# Side-chain requirements of a minibinder against a Halomonas nitrogen starvation response protein

The target is an MSMEG_0570 family nitrogen starvation response protein from Halomonas. The sequence used, which may represent a single domain, is: MPAIHFHVRWPDGSEDQCYSPSTVLKEYFQVGERLSVDAFVERADIALEAASQRVEQKFGFFCSSAMDQSTAIKAKAQQFGNNPQDMVEIIRID

The binding site brings together the target's amino terminus, a strand with its adjoining loop, and a helix end followed by an aromatic-bearing loop. The starting design is a helical minibinder of 87 residues: SSLAKAEAVARRIIQYLVEQGPKAFKANMDKHRKAIRKNMSPEQAKRIIKILKDAMEDEDMQSYMAEMGDDFKEGMMSAIRMIIAAQ

A model of the two together, with the target as the first chain:
Amino acid sequence: MPAIHFHVRWPDGSEDQCYSPSTVLKEYFQVGERLSVDAFVERADIALEAASQRVEQKFGFFCSSAMDQSTAIKAKAQQFGNNPQDMVEIIRID
Amino acid sequence: SSLAKAEAVARRIIQYLVEQGPKAFKANMDKHRKAIRKNMSPEQAKRIIKILKDAMEDEDMQSYMAEMGDDFKEGMMSAIRMIIAAQ
Repeated sequence: MPAIHFHVRWPDGSEDQCYSPSTVLKEYFQVGERLSVDAFVERADIALEAASQRVEQKFGFFCSSAMDQSTAIKAKAQQFGNNPQDMVEIIRID
Repeated sequence: SSLAKAEAVARRIIQYLVEQGPKAFKANMDKHRKAIRKNMSPEQAKRIIKILKDAMEDEDMQSYMAEMGDDFKEGMMSAIRMIIAAQ
């Protein structure tokens, strides 16, 4: 089974394949959803924390890859200004 | 209880594989095997094996193993084989 990802399109048209350690991520995003850059970053951080906590609860270890993913999202988001028309689109969750 | 101890050992094995890596786990296989044989009953060993096998079927663990690569998955399998061999 391949790793679970949420695929997003940034305002500049670039696409990223964002890893999640848990299917619980599906409770936080819907395919086709569009969010401002700031809203996406905030919800992705919450969702990846929840995914990490689910893994810790089930298996007893901390998934650092979830934090690396959240950090990468924050770093990418810094390339965009505060333009409220800049939207991130959720393309696929699989 | 004795089953709670088995659960704690299974979690520690997974944590070892995550934190130290499957190569480090395999490098110490004789030590791991001896510790299981000395400290775990046959019933506890069967419980540890079941927990590890169930974890490998879990969707979230499968996502983690796919992200970490075949070496981690093989590490999980090696742990199962080690416990079987300790009995």

At the outset, binder helices 1, 3 and 4 gather around target Phe59 and Phe61, while helix 4 also runs along target Met1 to Ile4 and Tyr19 to Thr23. Each candidate is made from, and compared with, the best design so far, called the parent. All structures and effects on binding are computed predictions rather than measurements.

## 1. Arg11Val, Ile14Leu, Ala55Asn and Tyr64Arg

In terms of predicted binding, these edits are a large step backward from the parent, and the candidate cannot be placed reliably on the target. In the parent, Arg11 hydrogen-bonds to the backbone of target Gln57 and Lys58, and all four edited residues lie against target Phe59 or Phe61. Removing those bonds while bringing polar groups to an aromatic surface probably harms the fit, although no single edit can be blamed.

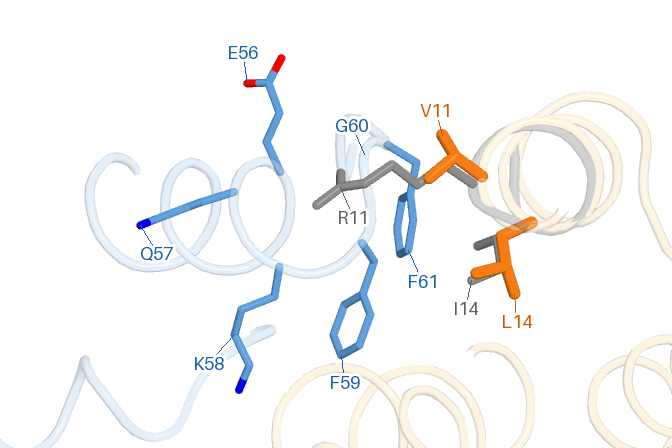
Arg11Val and Ile14Leu, overlaid on the parent's pose near target Gln57 to Phe61, with old side chains gray, new ones orange and target residues blue. Each close-up shows one of several predicted models, with close polar atoms joined by dashes; the description keeps to bonds found in a majority of the models.

## 2. Lys26Met

Upon Lys26Met, the complex is predicted to form about as readily as before, and the parent is retained. Neither side chain makes a lasting target contact from this helix 2 position, which may explain why losing the charge matters little.

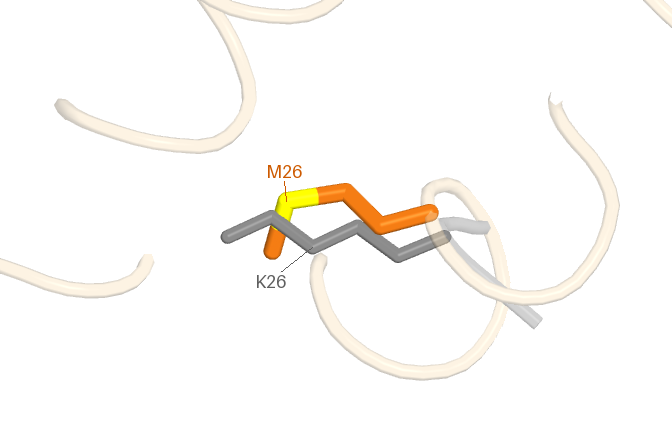
Lys26Met, with no target residue near enough to be drawn.

## 3. Gln15Glu

Against the target, the Gln15Glu form is predicted to perform worse than the parent and is set aside. Binder Gln15, in helix 1, only grazes target Gly60, and glutamate keeps no consistent contact. So faint a contact explains little, though a carboxylate, unable to donate hydrogen bonds, may be poorly suited to nearby backbone carbonyls.

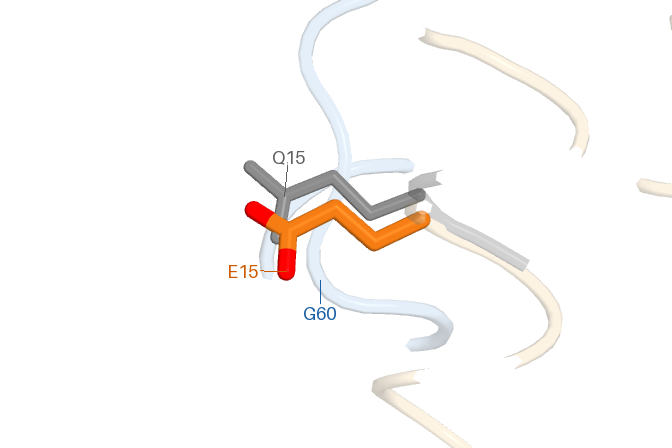
Gln15Glu beside target Gly60.

## 4. Asp58Tyr, Asp60Leu, Met61Phe and Ser63Ile

For modelled binding, this set is a major setback, leaving no dependable binding arrangement. In the parent, both aspartates form salt bridges with target Lys58, Met61 rests on target Phe59, and Ser63 hydrogen-bonds to the backbone of target Ile4 and Ser20. The bulkier, largely nonpolar replacements presumably dismantle the polar network.

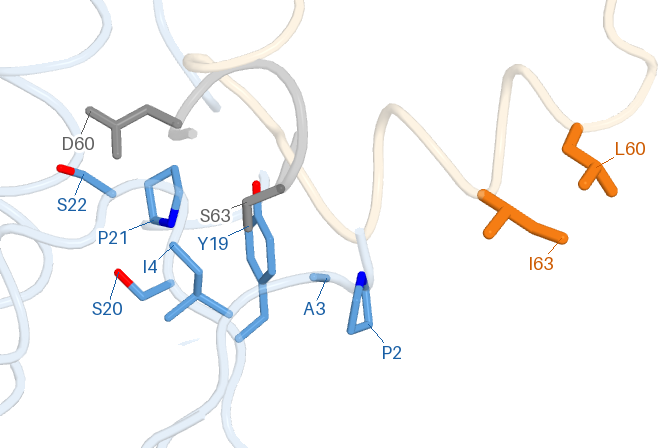
Asp60Leu and Ser63Ile, overlaid on the parent's pose near target Ile4, Ser20 and Ser22.

## 5. Arg11Asn, Asp58Leu, Asp60Asn and Glu67Gly

With these edits, the complex is expected to form far less readily, and its geometry becomes uncertain. Neither new residue at binder positions 58 and 60 can pair its charge with target Lys58. Asparagine at position 11 may fall short of the target backbone, while glycine removes the side chain that met target Tyr19 and may loosen helix 4. Any of these could contribute.

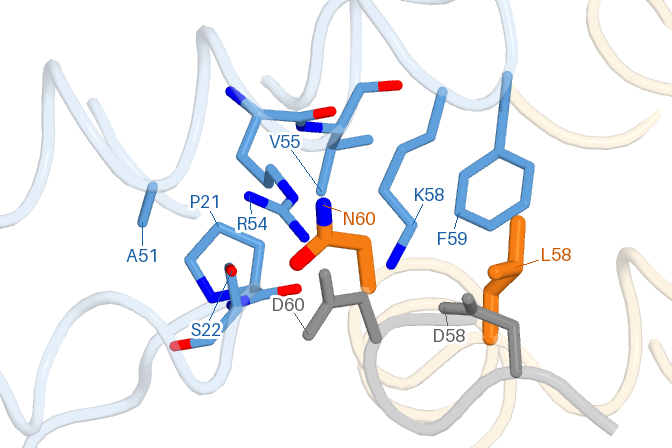
Asp60Asn and Asp58Leu, overlaid on the parent's pose near target Ser22, Lys58 and Phe59.

## 6. Arg11Lys, Ala24Lys, Asp60Glu and Ile84Leu

This form performs far worse than the parent in the prediction, with no trustworthy placement. Binder Ala24 and Ile84 have no stable target contacts, whereas Arg11 and Asp60 both make hydrogen bonds across the interface. Those two positions keep their charges, so altered reach may be responsible, but an effect of the other edits on the fold cannot be excluded.

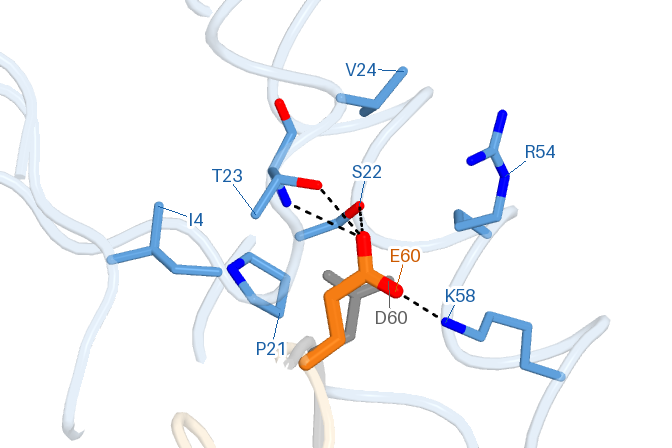
Asp60Glu near target Ser22, Thr23, Arg54 and Lys58.

## 7. Tyr64Leu

In predicted binding, Tyr64Leu is a severe loss, and this edit alone leaves the binder without a well-defined position. The parent's tyrosine, in helix 4, lies against target Phe61 and Cys63. Leucine is hydrophobic but lacks the ring, length and hydroxyl, suggesting that nonpolar character is not sufficient here.

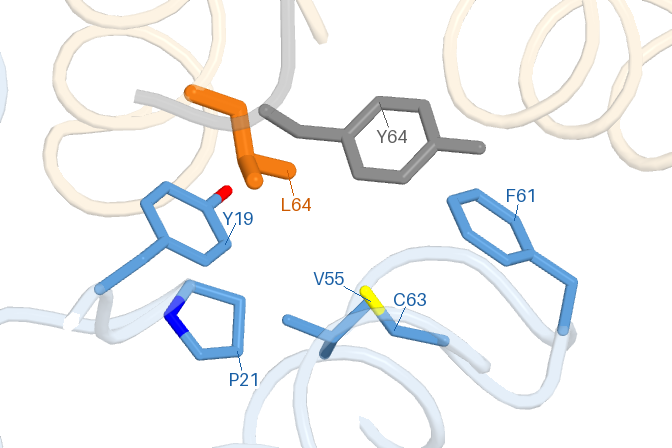
Tyr64Leu near target Tyr19, Phe61 and Cys63.

## 8. Ile14Phe

Upon Ile14Phe, the modelled complex forms more readily, and this candidate becomes the parent. Isoleucine touches only target Phe61, whereas phenylalanine reaches both Phe59 and Phe61, probably covering the aromatic pair more completely. Nearby, binder Gln15 gains a hydrogen bond to the backbone of target Gly60, while binder Arg11 loses its bond to the backbone of target Lys58.

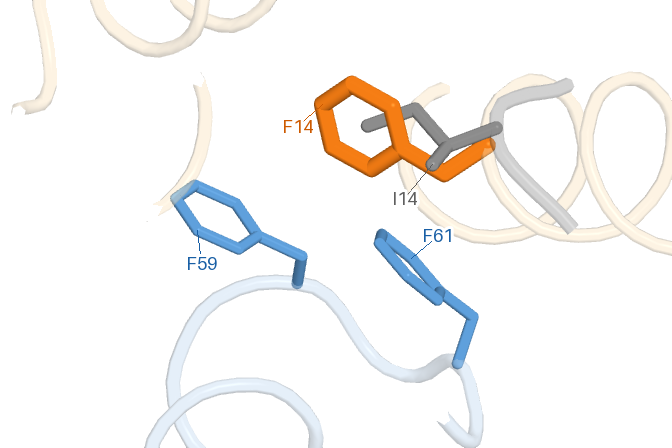
Ile14Phe with target Phe59 and Phe61.

## 9. Arg11Trp, Ala55Tyr, Glu59Asn and Glu67Asp

Against the target, this form is computed to fare far worse than the parent and finds no reliable orientation. Binder Arg11 and Ala55 both adjoin target Phe59, where two large rings may cause crowding. The shorter residues at binder positions 59 and 67 may also give up packing against target Thr23 and Tyr19, respectively. These effects cannot be separated.

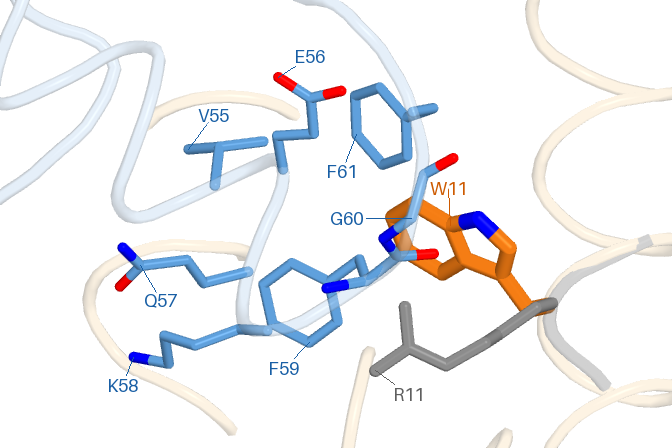
Arg11Trp, overlaid on the parent's pose near target Gln57 to Phe61.

## 10. Met61His

In terms of computed binding, Met61His is a large step backward, with no credible docked structure. In the parent, this helix 4 methionine contacts both target Phe59 and Phe61. A flexible, nonpolar chain can mould itself to two rings, which the rigid, more polar imidazole probably cannot do.

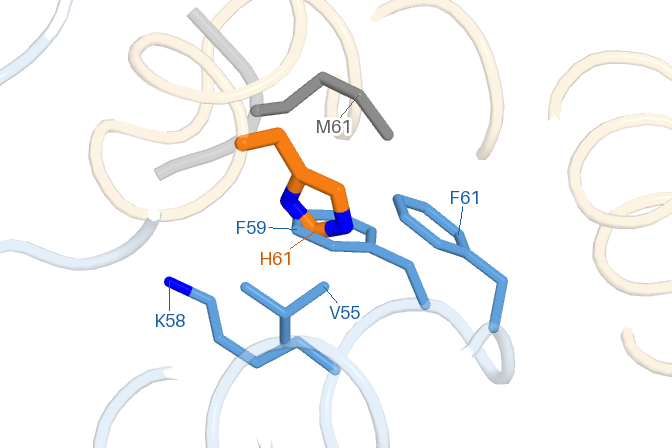
Met61His, overlaid on the parent's pose near target Val55, Phe59 and Phe61.

## 11. Glu67His

Following Glu67His, the complex is predicted to form more readily, and the edit is carried forward. Histidine preserves the contact with target Tyr19 and adds a hydrogen bond to target Ser65. The gain may come from that bond, from a ring better matched to tyrosine, or from removing a negative charge.

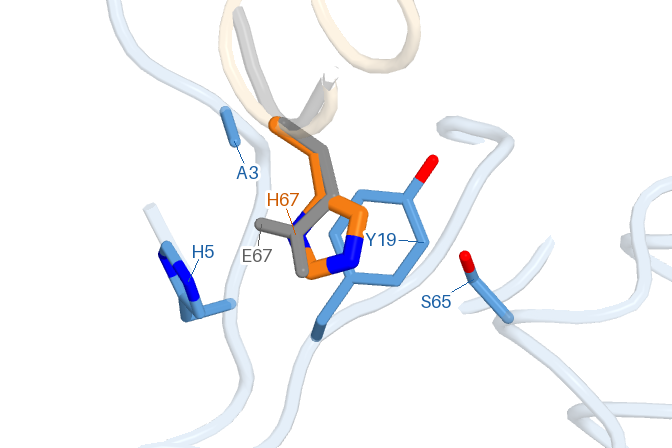
Glu67His near target Tyr19 and Ser65.

## 12. Arg11Lys, Gln15Arg, Gln62Asn and Met82Lys

This form is predicted to outperform the parent, and all four edits are kept. Like their predecessors, binder Lys11 bonds to the backbone of target Gln57 and touches target Phe59 and Gly60, Arg15 bonds to the backbone of target Gly60, and Asn62 meets target Met1. Binder position 82 remains without a lasting contact.

The contacts do not explain the gain, especially as binder Ala55 eases away from target Phe59 and binder His67 loses its bond to target Ser65. Arg11Lys, also present in candidate 6, is evidently tolerated in this setting.

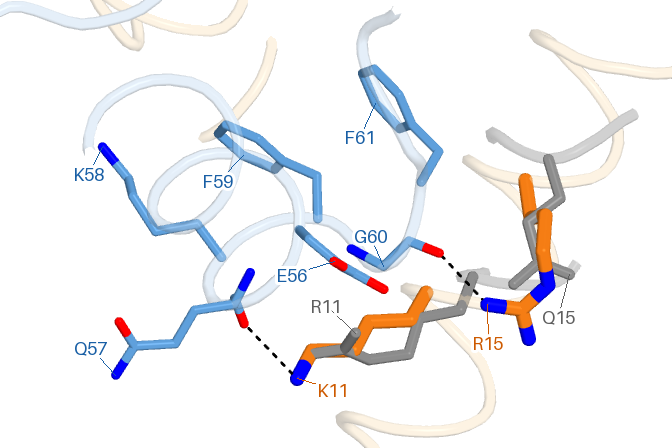
Arg11Lys and Gln15Arg near target Gln57, Phe59 and Gly60.

## 13. Asp60Trp, Asn62Trp, Ala66Phe and His67Phe

For predicted binding, these edits mark a steep decline, and the binder's placement is unresolved. Tryptophan removes the carboxylate through which binder Asp60 engages target Ser22, Thr23 and Lys58. The other rings add bulk where the parent meets target Met1 to Ala3 and Tyr19, and together they may prevent helix 4 from seating.

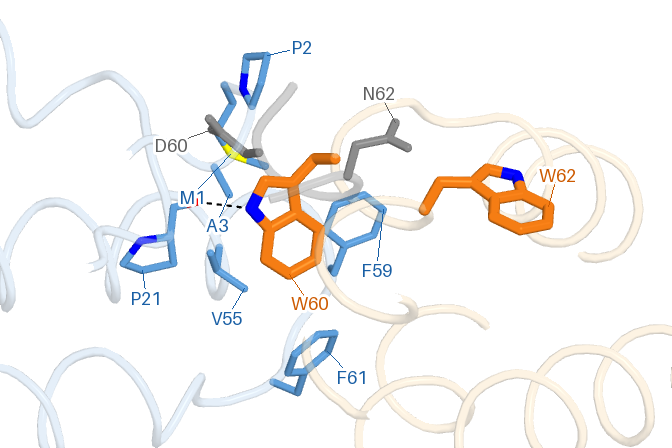
Asp60Trp and Asn62Trp with target Met1 to Ala3, Pro21 and Phe59.

## 14. Asp58Ala

Upon Asp58Ala, the complex is expected to form far less readily, and no convincing arrangement emerges. Binder Asp58, in the loop before helix 4, forms a salt bridge with target Lys58 and leans on target Phe59. Losing that charge pair is a likely cause, although aspartate may also stabilize the start of the helix.

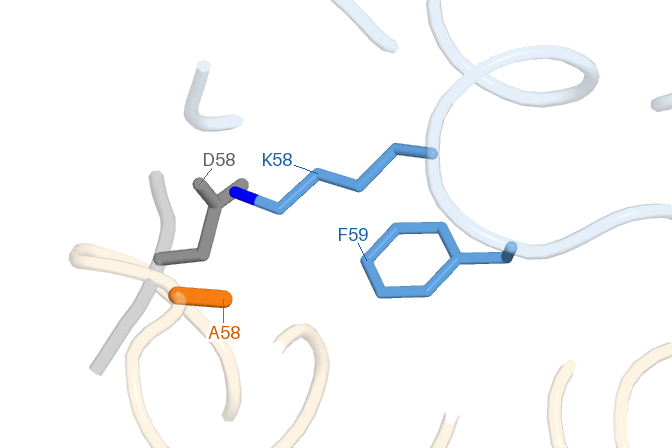
Asp58Ala beside target Lys58 and Phe59.

## 15. Asp60Glu

Against the target, the Asp60Glu form is modelled as performing worse than the parent and is not kept. Glutamate retains the bonds to target Ser22 and Lys58, and adds a salt bridge with target Arg54 and contact with Pro21, but loses the hydrogen bonds to target Thr23. The shorter aspartate's geometry appears to be worth more than an extra charge pair.

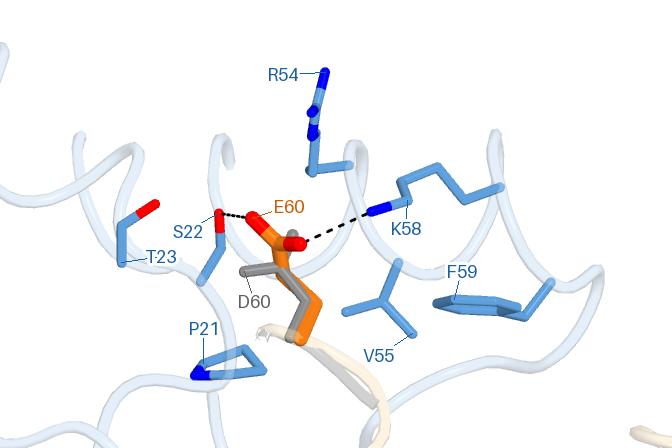
Asp60Glu among target Pro21 to Thr23, Arg54 and Lys58.

## 16. Ala55Val

In terms of predicted binding, Ala55Val is neither a gain nor a loss, so the parent stands. Alanine, in helix 3, merely brushes target Phe59. Valine packs against that ring, as binder Asp60 now also does, but the additional contact seems to offer no net benefit.

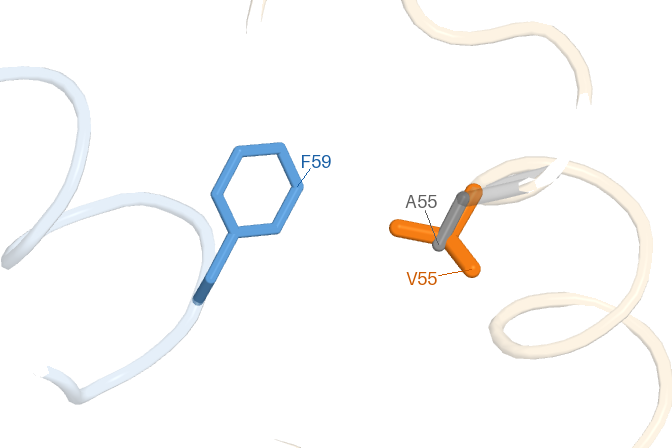
Ala55Val beside target Phe59.

## 17. Lys11Tyr, Met61Phe, Ala66Met and His67Glu

With these edits, the complex is computed to form far less readily. Yet every edited position keeps its partners, binder Tyr11 adds contact with target Lys58, and binder Ala55 regains packing on target Phe59. The contacts therefore do not account for the loss. Reversing the favorable Glu67His edit may contribute, as may strain from three larger side chains.

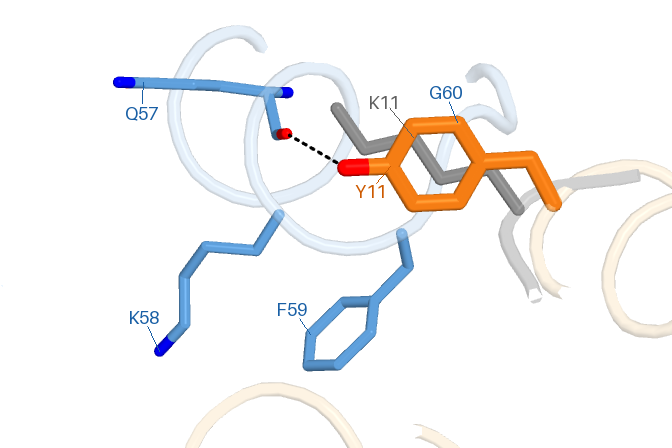
Lys11Tyr near target Gln57 to Gly60.

## 18. Ala55Gly, Asp58Ser, Glu59Asn and Tyr64Phe

This form is predicted to perform far worse than the parent and has no settled position on the target. Serine cannot maintain the salt bridge to target Lys58, a plausible cause given candidate 14. Glycine may also weaken helix 3, and asparagine may alter the contact with target Thr23. Whether binder Tyr64 needs its hydroxyl beside target Phe61 and Cys63 thus remains open.

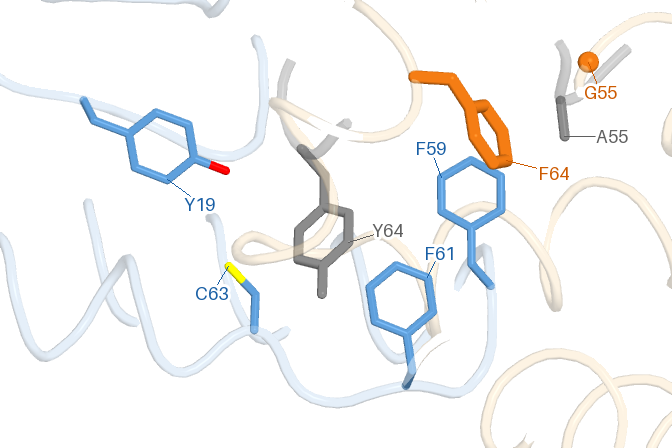
Tyr64Phe and Ala55Gly, overlaid on the parent's pose near target Tyr19, Phe59, Phe61 and Cys63.

## The final design and the target's preferences

The best design is candidate 12, which carries Arg11Lys, Ile14Phe, Gln15Arg, Gln62Asn, Glu67His and Met82Lys and is predicted to bind far better than the starting design. Its sequence is: SSLAKAEAVAKRIFRYLVEQGPKAFKANMDKHRKAIRKNMSPEQAKRIIKILKDAMEDEDMNSYMAHMGDDFKEGMMSAIRKIIAAQ

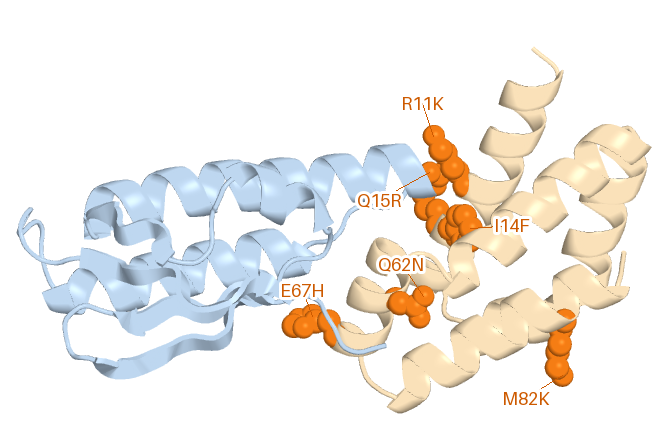
The final complex, with the target pale blue, the binder pale orange and side chains that differ from the start as orange spheres.

The predictions favor a close hydrophobic fit around target Phe59 and Phe61, supplied by binder Phe14, Val18, Met61 and Tyr64. Single edits support phenylalanine over isoleucine at position 14, methionine over histidine at 61, and tyrosine over leucine at 64. Beside this patch, they favor aspartates at binder positions 58 and 60, both paired with target Lys58, with the latter also bonding to target Ser22 and Thr23.

Around this core, the favored binder has histidine at position 67 against target Tyr19, and long hydrogen-bond donors at 11 and 15 facing the target backbone. It retains the small Ser63 and Ala66 against the target's amino terminus, although neither is tested alone. The predictions argue against removing the charge at binder position 58, lengthening the acid at 60, placing glutamate at 15, or loading several interface positions with bulky side chains at once.